Engineer: The surface this binder covers is mostly beta strand, on a DUF3244 domain-containing protein. The binder is a nanobody, numbered sequentially along its chain rather than by an antibody scheme.

Target: MKEVSLPAAIVHLSVVLPRFSEVGSYNVNVSKDKTGSQIIATGAGNAVERDGGKVSVNVMLDLRAAKPGAYFLATVRGTDNGTYYYPLKIN

Starting nanobody: QVQLQESGGGLVQAGGSLRLSCAASGRTDSLHSIAWFRQTPGKEREFVAAIIFSAEILLYADSVKGRLTISRGNAKNTVSLQMNVLKPDDTAVYYCAAKRSASDRDYEYWGQGTQVTVSS

Modelled complex:
Amino acid sequence: MKEVSLPAAIVHLSVVLPRFSEVGSYNVNVSKDKTGSQIIATGAGNAVERDGGKVSVNVMLDLRAAKPGAYFLATVRGTDNGTYYYPLKIN
Amino acid sequence: QVQLQESGGGLVQAGGSLRLSCAASGRTDSLHSIAWFRQTPGKEREFVAAIIFSAEILLYADSVKGRLTISRGNAKNTVSLQMNVLKPDDTAVYYCAAKRSASDRDYEYWGQGTQVTVSS
């Protein structure tokens, strides 16, 4: 599992999406669990094709109020809510 | 266990570009991230950008968004910082740093730094 570490700050992320991901609208969420009921931060972006055919999305997340601990980072495709999760540590 | 070597610094006119490189050697398997920091005399080190290897996530400080781009270099465990539309305020010593674990709060390994000077 690919674990991600982020600071408790305003951050700008560029996230390379899994292979064969579609371009278009995505949300990137930070939550306490995978149910989607406790989202503590969210950012929206438009995923575009980049170098080498990779698809990436840029978002801003405001994590200043987050307590250190374990979370999940999720990419959510706008057209059908297809979701990919990363284990996340906020430091 | 990990050695970091920066290169690519120098003198450039405002509006110009530079590309910095950071090469990591030694026990580089399972590094979590490599980051760039910068420091001017009399100020604390400022985070600039990081790449998180396993997740292919790029991370930028709010202050440099849109002008600086971090990427993998051509060689394994090499990271570049492309710096465009440089301003005198970007003048600083730039350091690369590495950490092994997402749970580490601080970066453990540091390079010697490379000077970037932007003249008006």

How do they meet?

Analyst: All structures and binding effects here are computed, and none is measured in a laboratory. The binder's Glu56, Leu58 and Tyr60, in and just after CDR2, pair backbone to backbone with target Val16, Ser14 and His12. Between them, Ile57 and Leu59 cover hydrophobic side chains. In CDR3, Lys99 and Ala102 hold target Ser5.

Engineer: The first mutant has lysine in place of His32 in CDR1 and leucine in place of Ser54 in CDR2. How does it compare?

Analyst: Predicted binding is greatly reduced, and no reliable pose emerges. His32 lies against target Ser5, while Ser54 grazes target Lys2 and Glu3. Losing the ring or enlarging the serine could be responsible.

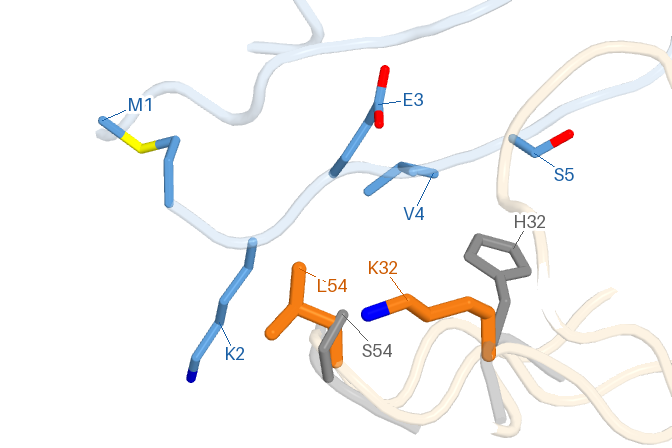
Lysine in place of His32 and leucine in place of Ser54, overlaid on the earlier pose near target Met1 to Ser5, with old side chains gray, new ones orange and target residues blue. These views use one predicted model apiece and draw its polar contacts as dashes; the description keeps to bonds found in a majority of the models.

Engineer: What about histidine in place of Lys99, in CDR3?

Analyst: It is far inferior by the score, with no dependable complex. Lys99 hydrogen-bonds to target Ser5, and a shorter, stiffer histidine probably cannot reproduce that reach.

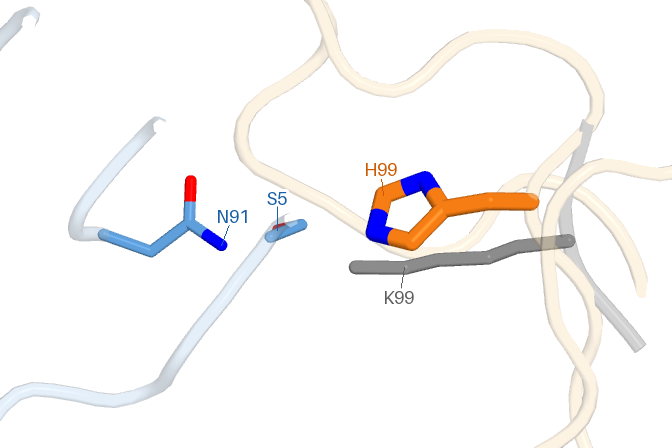
Histidine in place of Lys99, with target Ser5 and Asn91.

Engineer: And tyrosine in place of Ile57 with arginine in place of Leu59, both in CDR2?

Analyst: The pair is computed to be very unfavorable, leaving the pose uncertain. Ile57 covers target Val4 and Val15, and Leu59 covers target Leu6, Val11 and Leu13. A bulky ring and a charge both seem ill suited to this aliphatic patch.

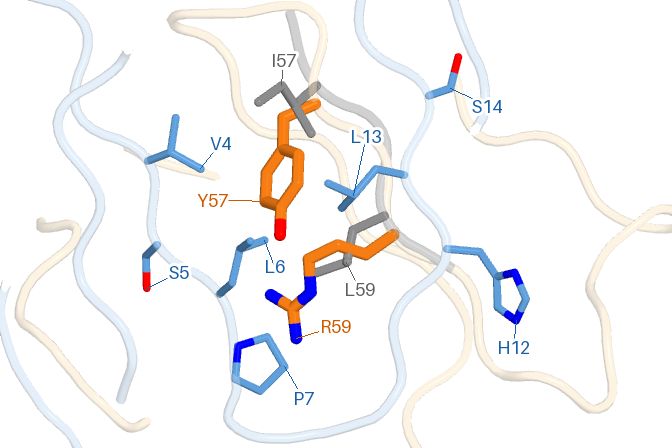
Tyrosine in place of Ile57 and arginine in place of Leu59, overlaid on the earlier pose near target Val4, Leu6 and Leu13.

Engineer: Suppose we have alanine in place of Ile57 and valine in place of Ala102.

Analyst: Predicted binding is sharply reduced, without a trustworthy pose. Alanine would cover less of the target's valines. Ala102 nestles against target Glu3 and Ser5, its backbone bonding to Ser5 and Asn91, so branching there might cause crowding. Either could explain it.

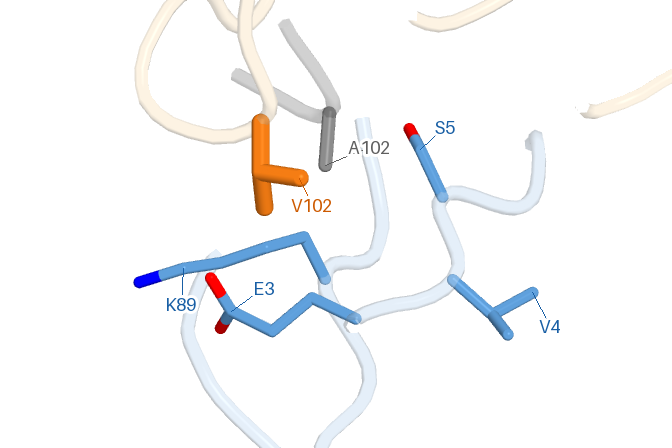
Valine in place of Ala102, with target Glu3, Val4, Ser5 and Lys89.

Engineer: What comes of glycine in place of Arg100 and asparagine in place of Ser103, in CDR3?

Analyst: That mutant is inferior by the score. Position 100 has no lasting target contact either way. Asn103 gains a hydrogen bond to target Lys89, which serine only brushes, but Ala102 loses its packing against target Ser5. Glycine may loosen the loop.

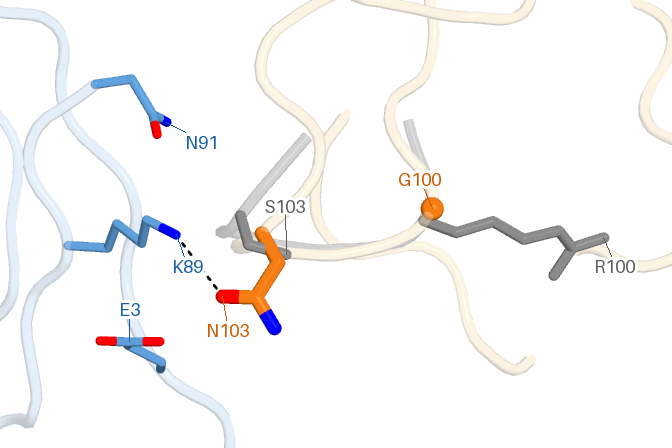
Glycine in place of Arg100 and asparagine in place of Ser103, with target Glu3, Lys89 and Asn91.

Engineer: How about alanine in place of Asp104, in the same loop?

Analyst: Predicted binding is improved, and this becomes the working design. Both residues only skim target Asn91, so contacts do not explain the gain. Removing an acid near the target's C-terminal carboxylate might help.

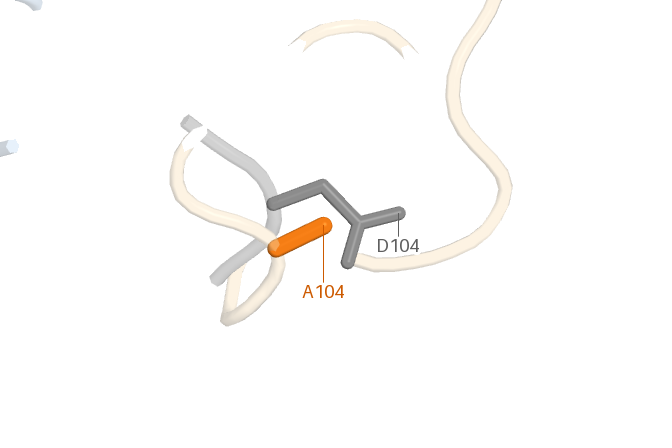
Alanine in place of Asp104, with no target residue close enough to draw.

Engineer: On that background, what of asparagine in place of Ile52 in CDR2 and glycine in place of Ala102?

Analyst: Together they are computed to be strongly unfavorable. Ile52 lightly touches target Glu3 through Ser5, and asparagine adds a hydrogen bond to the Ser5 backbone. Gly102 keeps its backbone bond to Ser5 but loses alanine's packing, and the binder's Leu59 leaves target Val11. The new bond apparently cannot repay the lost nonpolar contact.

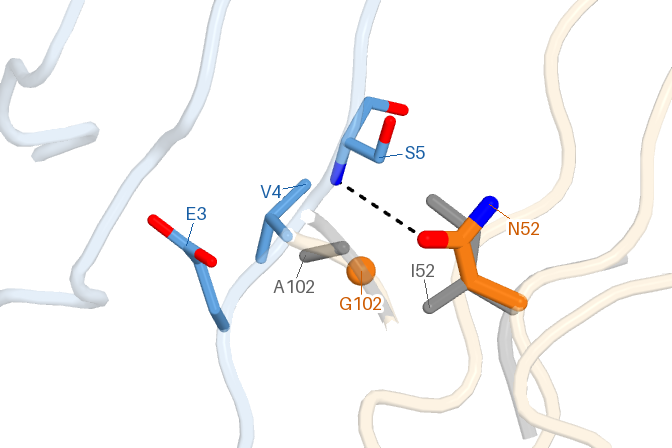
Asparagine in place of Ile52 and glycine in place of Ala102, with target Glu3, Val4 and Ser5.

Engineer: Next is serine in place of Asp29 in CDR1, with valine in place of Leu58 in CDR2.

Analyst: Predicted binding is greatly improved, and both substitutions enter the working design. Position 29 makes no steady target contact. Val58 retains leucine's backbone bond and packing with target Ser14. The binder's Ile52 gains packing on target Val4, while Leu59 loses it on target Val11 and Asp62 on target His12. Valine's preference for strands may steady the pairing, but neither substitution is isolated.

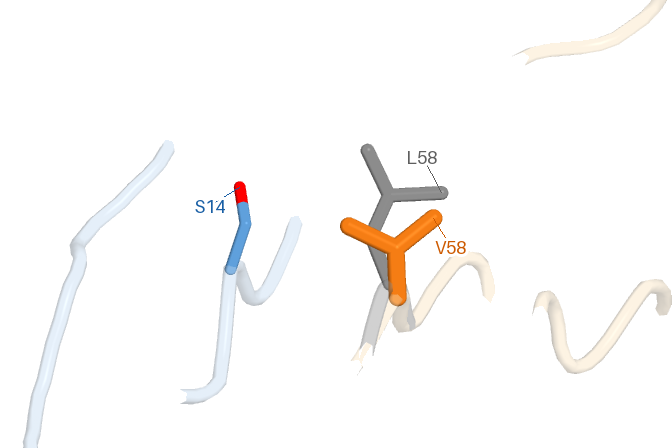
Valine in place of Leu58, with target Ser14.

Engineer: What happens with serine in place of Ala55 and glutamate in place of Ile57, within CDR2?

Analyst: This is far inferior by the score, and no convincing pose forms. In the working design, Ala55 rests against target Lys2 and Tyr86, and Ile57 against Val4, Val15 and Tyr86. Burying polar groups there, especially a carboxylate, is probably costly.

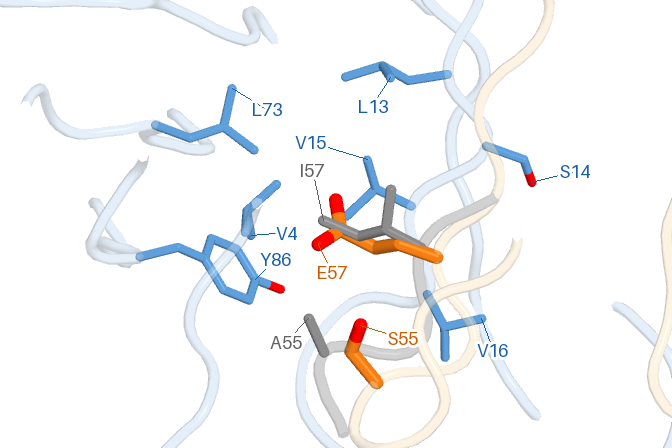
Serine in place of Ala55 and glutamate in place of Ile57, overlaid on the earlier pose near target Val4, Val15 and Tyr86.

Engineer: And glycine in place of Ser30 with threonine in place of Ile34, in CDR1?

Analyst: Predicted binding is essentially unchanged. Neither position engages the target steadily, before or after. The working design keeps Ser30 and Ile34.

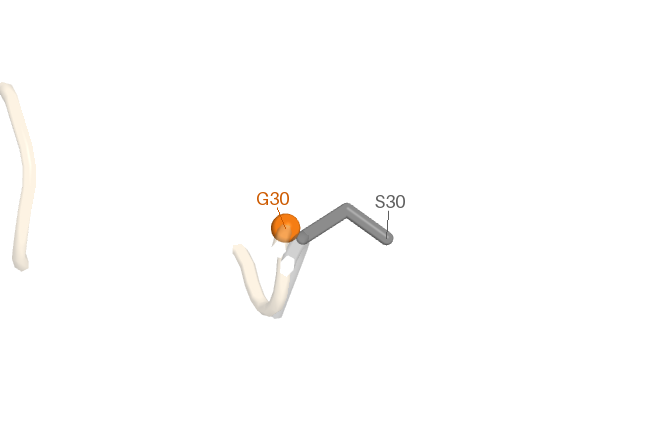
Glycine in place of Ser30, with no target residue near enough to show.

Engineer: Consider phenylalanine in place of His32 with aspartate in place of Ser54.

Analyst: The combination is computed to be highly unfavorable, with no credible pose. In the working design, His32 hydrogen-bonds to the backbone of target Glu3, and Ser54 to that of target Met1. Phenylalanine's ring cannot donate such a bond, and neither can a charged aspartate side chain.

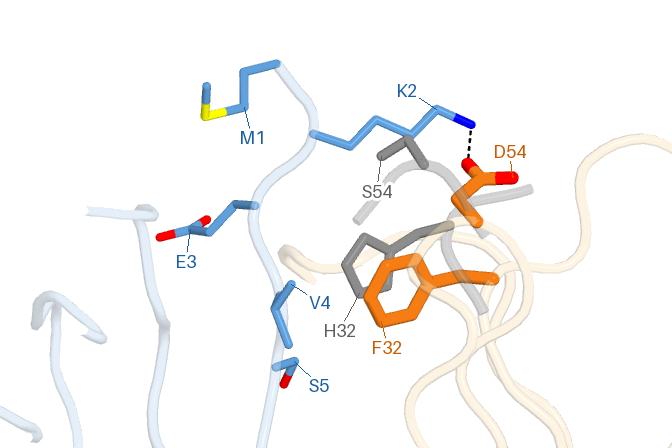
Phenylalanine in place of His32 and aspartate in place of Ser54, with target Met1 to Ser5.

Engineer: What if aspartate in place of Ser54 comes with glutamine in place of Glu108, in CDR3?

Analyst: That is superior by the score, and both are carried forward. Asp54 gives up the Met1 bond and just grazes target Lys2, perhaps benefiting from its opposite charge. Position 108 has no steady target contact either way. Credit cannot be divided, but the result points toward Phe32 as the previous mutant's problem.

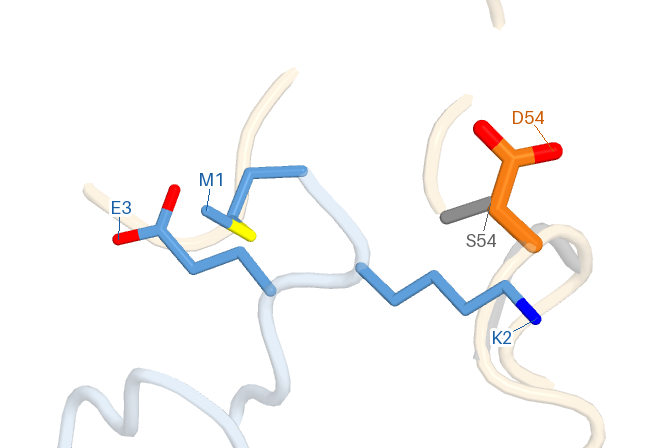
Aspartate in place of Ser54, with target Met1, Lys2 and Glu3.

Engineer: How does lysine in place of His32 fare with methionine in place of Ala55?

Analyst: Predicted binding is heavily reduced, and the pose is unresolved. His32's bond to the target Glu3 backbone is at stake, and methionine may crowd Ala55's place against target Tyr86. Every mutant replacing His32 has lost its pose, though always with a second substitution.

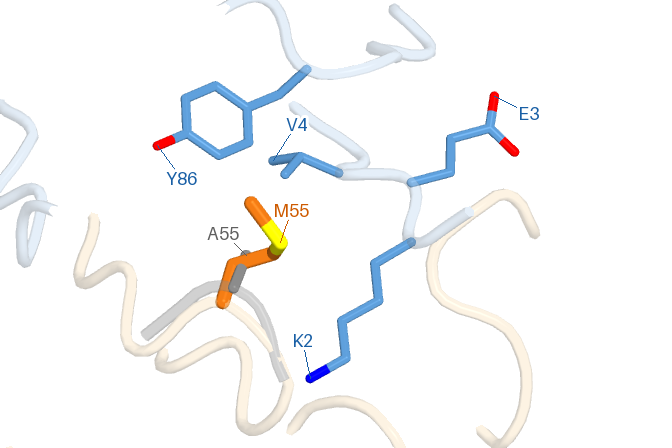
Methionine in place of Ala55, with target Lys2, Glu3, Val4 and Tyr86.

Engineer: And arginine in place of Ile52 with valine in place of Ile57?

Analyst: The score rates it far inferior, with no reliable arrangement. Both isoleucines contact target Val4, and Ile57 also reaches target Val15. Arginine brings bulk and charge to that cluster, which could mask any effect of the milder valine substitution.

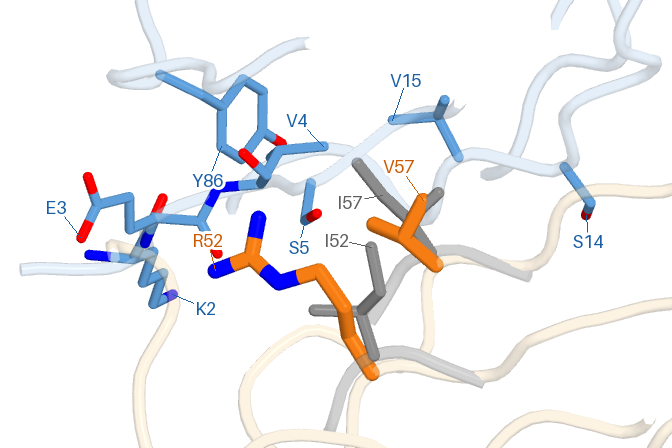
Arginine in place of Ile52 and valine in place of Ile57, overlaid on the earlier pose near target Val4, Val15 and Tyr86.

Engineer: What about tyrosine in place of Ala55, alone?

Analyst: It is computed to be very unfavorable. Tyrosine keeps the contact with target Tyr86, adds Met1, Lys2 and Val4, and hydrogen-bonds to the Lys2 backbone. The binder's Asp54 gains a salt bridge to Lys2, and His32 gains packing and a bond with target Ser5. However, Ile52 loses target Val4. The ring may disturb the hydrophobic cluster more than these additions help.

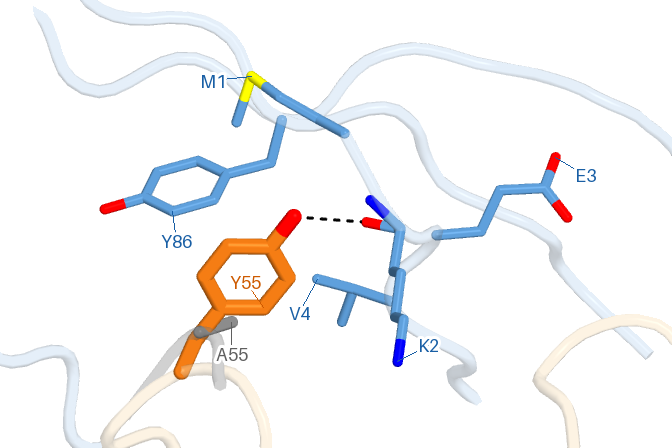
Tyrosine in place of Ala55, with target Met1 to Val4 and Tyr86.

Engineer: In CDR3, what of tyrosine in place of Lys99 and asparagine in place of Arg105?

Analyst: Predicted binding is much reduced, with no well-defined complex. Arg105 only brushes target Asn91, whereas Lys99 bonds to target Ser5. Given the histidine result, losing lysine is the likelier cause.

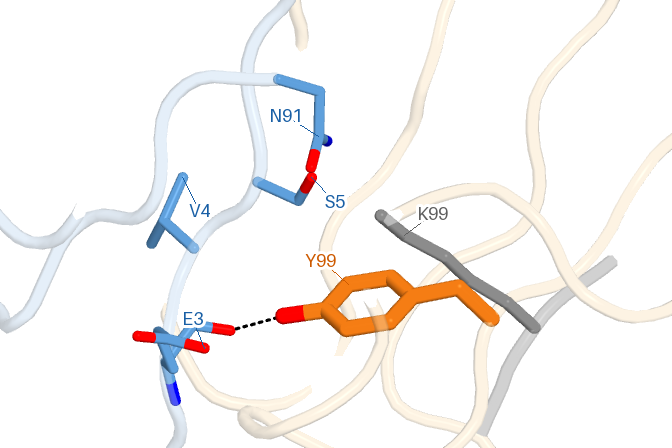
Tyrosine in place of Lys99, with target Glu3, Val4, Ser5 and Asn91.

Engineer: Then phenylalanine in place of Glu56, in CDR2?

Analyst: It is far inferior by the score. The backbone bond and packing with target Val16 survive, and the binder's Asp54 gains contact with target Lys2. But glutamate's salt bridge to target Lys54 disappears, suggesting that this charge pair matters considerably.

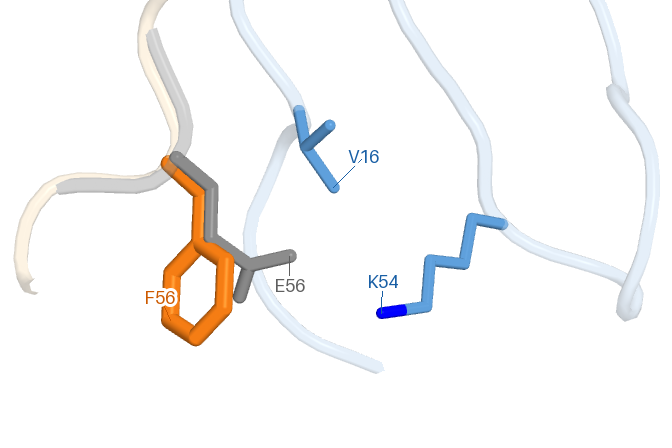
Phenylalanine in place of Glu56, with target Val16 and Lys54.

Engineer: How does tyrosine in place of the binder's Asp54 do?

Analyst: That substitution is computed to be strongly unfavorable. Where aspartate grazes target Lys2, tyrosine bonds to its backbone and lies across Lys2, Glu3 and Val4. The binder's His32 also gains packing on target Ser5. These gains do not explain the decline, though this position may prefer something small and polar.

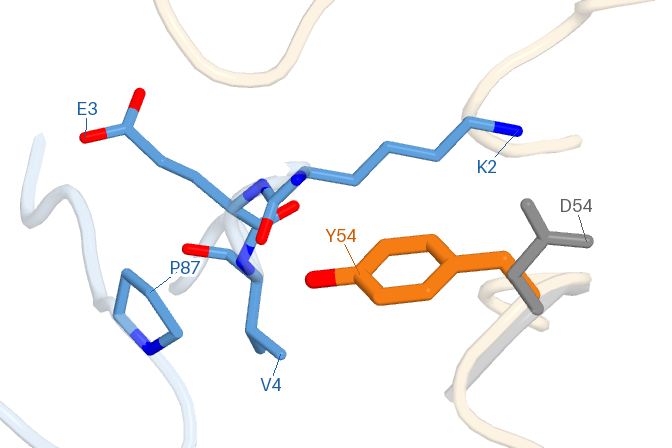
Tyrosine in place of Asp54, with target Lys2, Glu3, Val4 and Pro87.

Engineer: And proline in place of Ala104?

Analyst: Predicted binding is greatly reduced. Proline, like alanine, only skims target Asn91, while the binder's Arg105 gains packing on Asn91 and Asp62 on target His12. The cause may lie instead in proline restricting the CDR3 backbone.

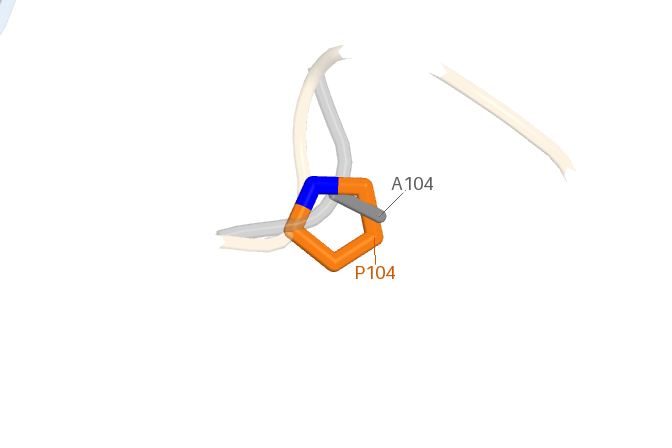
Proline in place of Ala104, with no target residue within drawing range.

Engineer: Which design comes out best overall?

Analyst: The working design, with Ser29, Asp54, Val58, Ala104 and Gln108. Its predicted binding is greatly improved over the start, and its interface is modelled with confidence.

Final nanobody: QVQLQESGGGLVQAGGSLRLSCAASGRTSSLHSIAWFRQTPGKEREFVAAIIFDAEIVLYADSVKGRLTISRGNAKNTVSLQMNVLKPDDTAVYYCAAKRSASARDYQYWGQGTQVTVSS

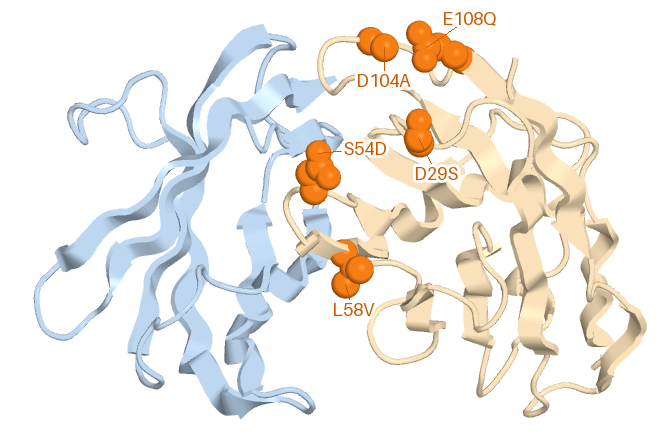
The whole final complex, with the target pale blue, the binder pale orange and side chains that differ from the start as orange spheres.

Engineer: So what does this target want from a binder?

Analyst: The predictions favor a strand that pairs with target Val16, Ser14 and His12 through binder positions 56, 58 and 60, with glutamate at 56 for target Lys54 and valine suiting 58. They favor aliphatic Ile52, Ile57 and Leu59 over target Val4, Val15, Leu6 and Leu13, with His32 bonding to the target Glu3 backbone and Lys99 to target Ser5. Alanine suits binder positions 55, 102 and 104, and a small polar residue suits 54. Several of these preferences rest on paired substitutions.

They disfavor charges in the hydrophobic patch, large side chains at binder positions 54 and 55, rings at 99 and proline at 104. Extra contacts alone are a poor guide, since several mutants gain them while predicted binding falls.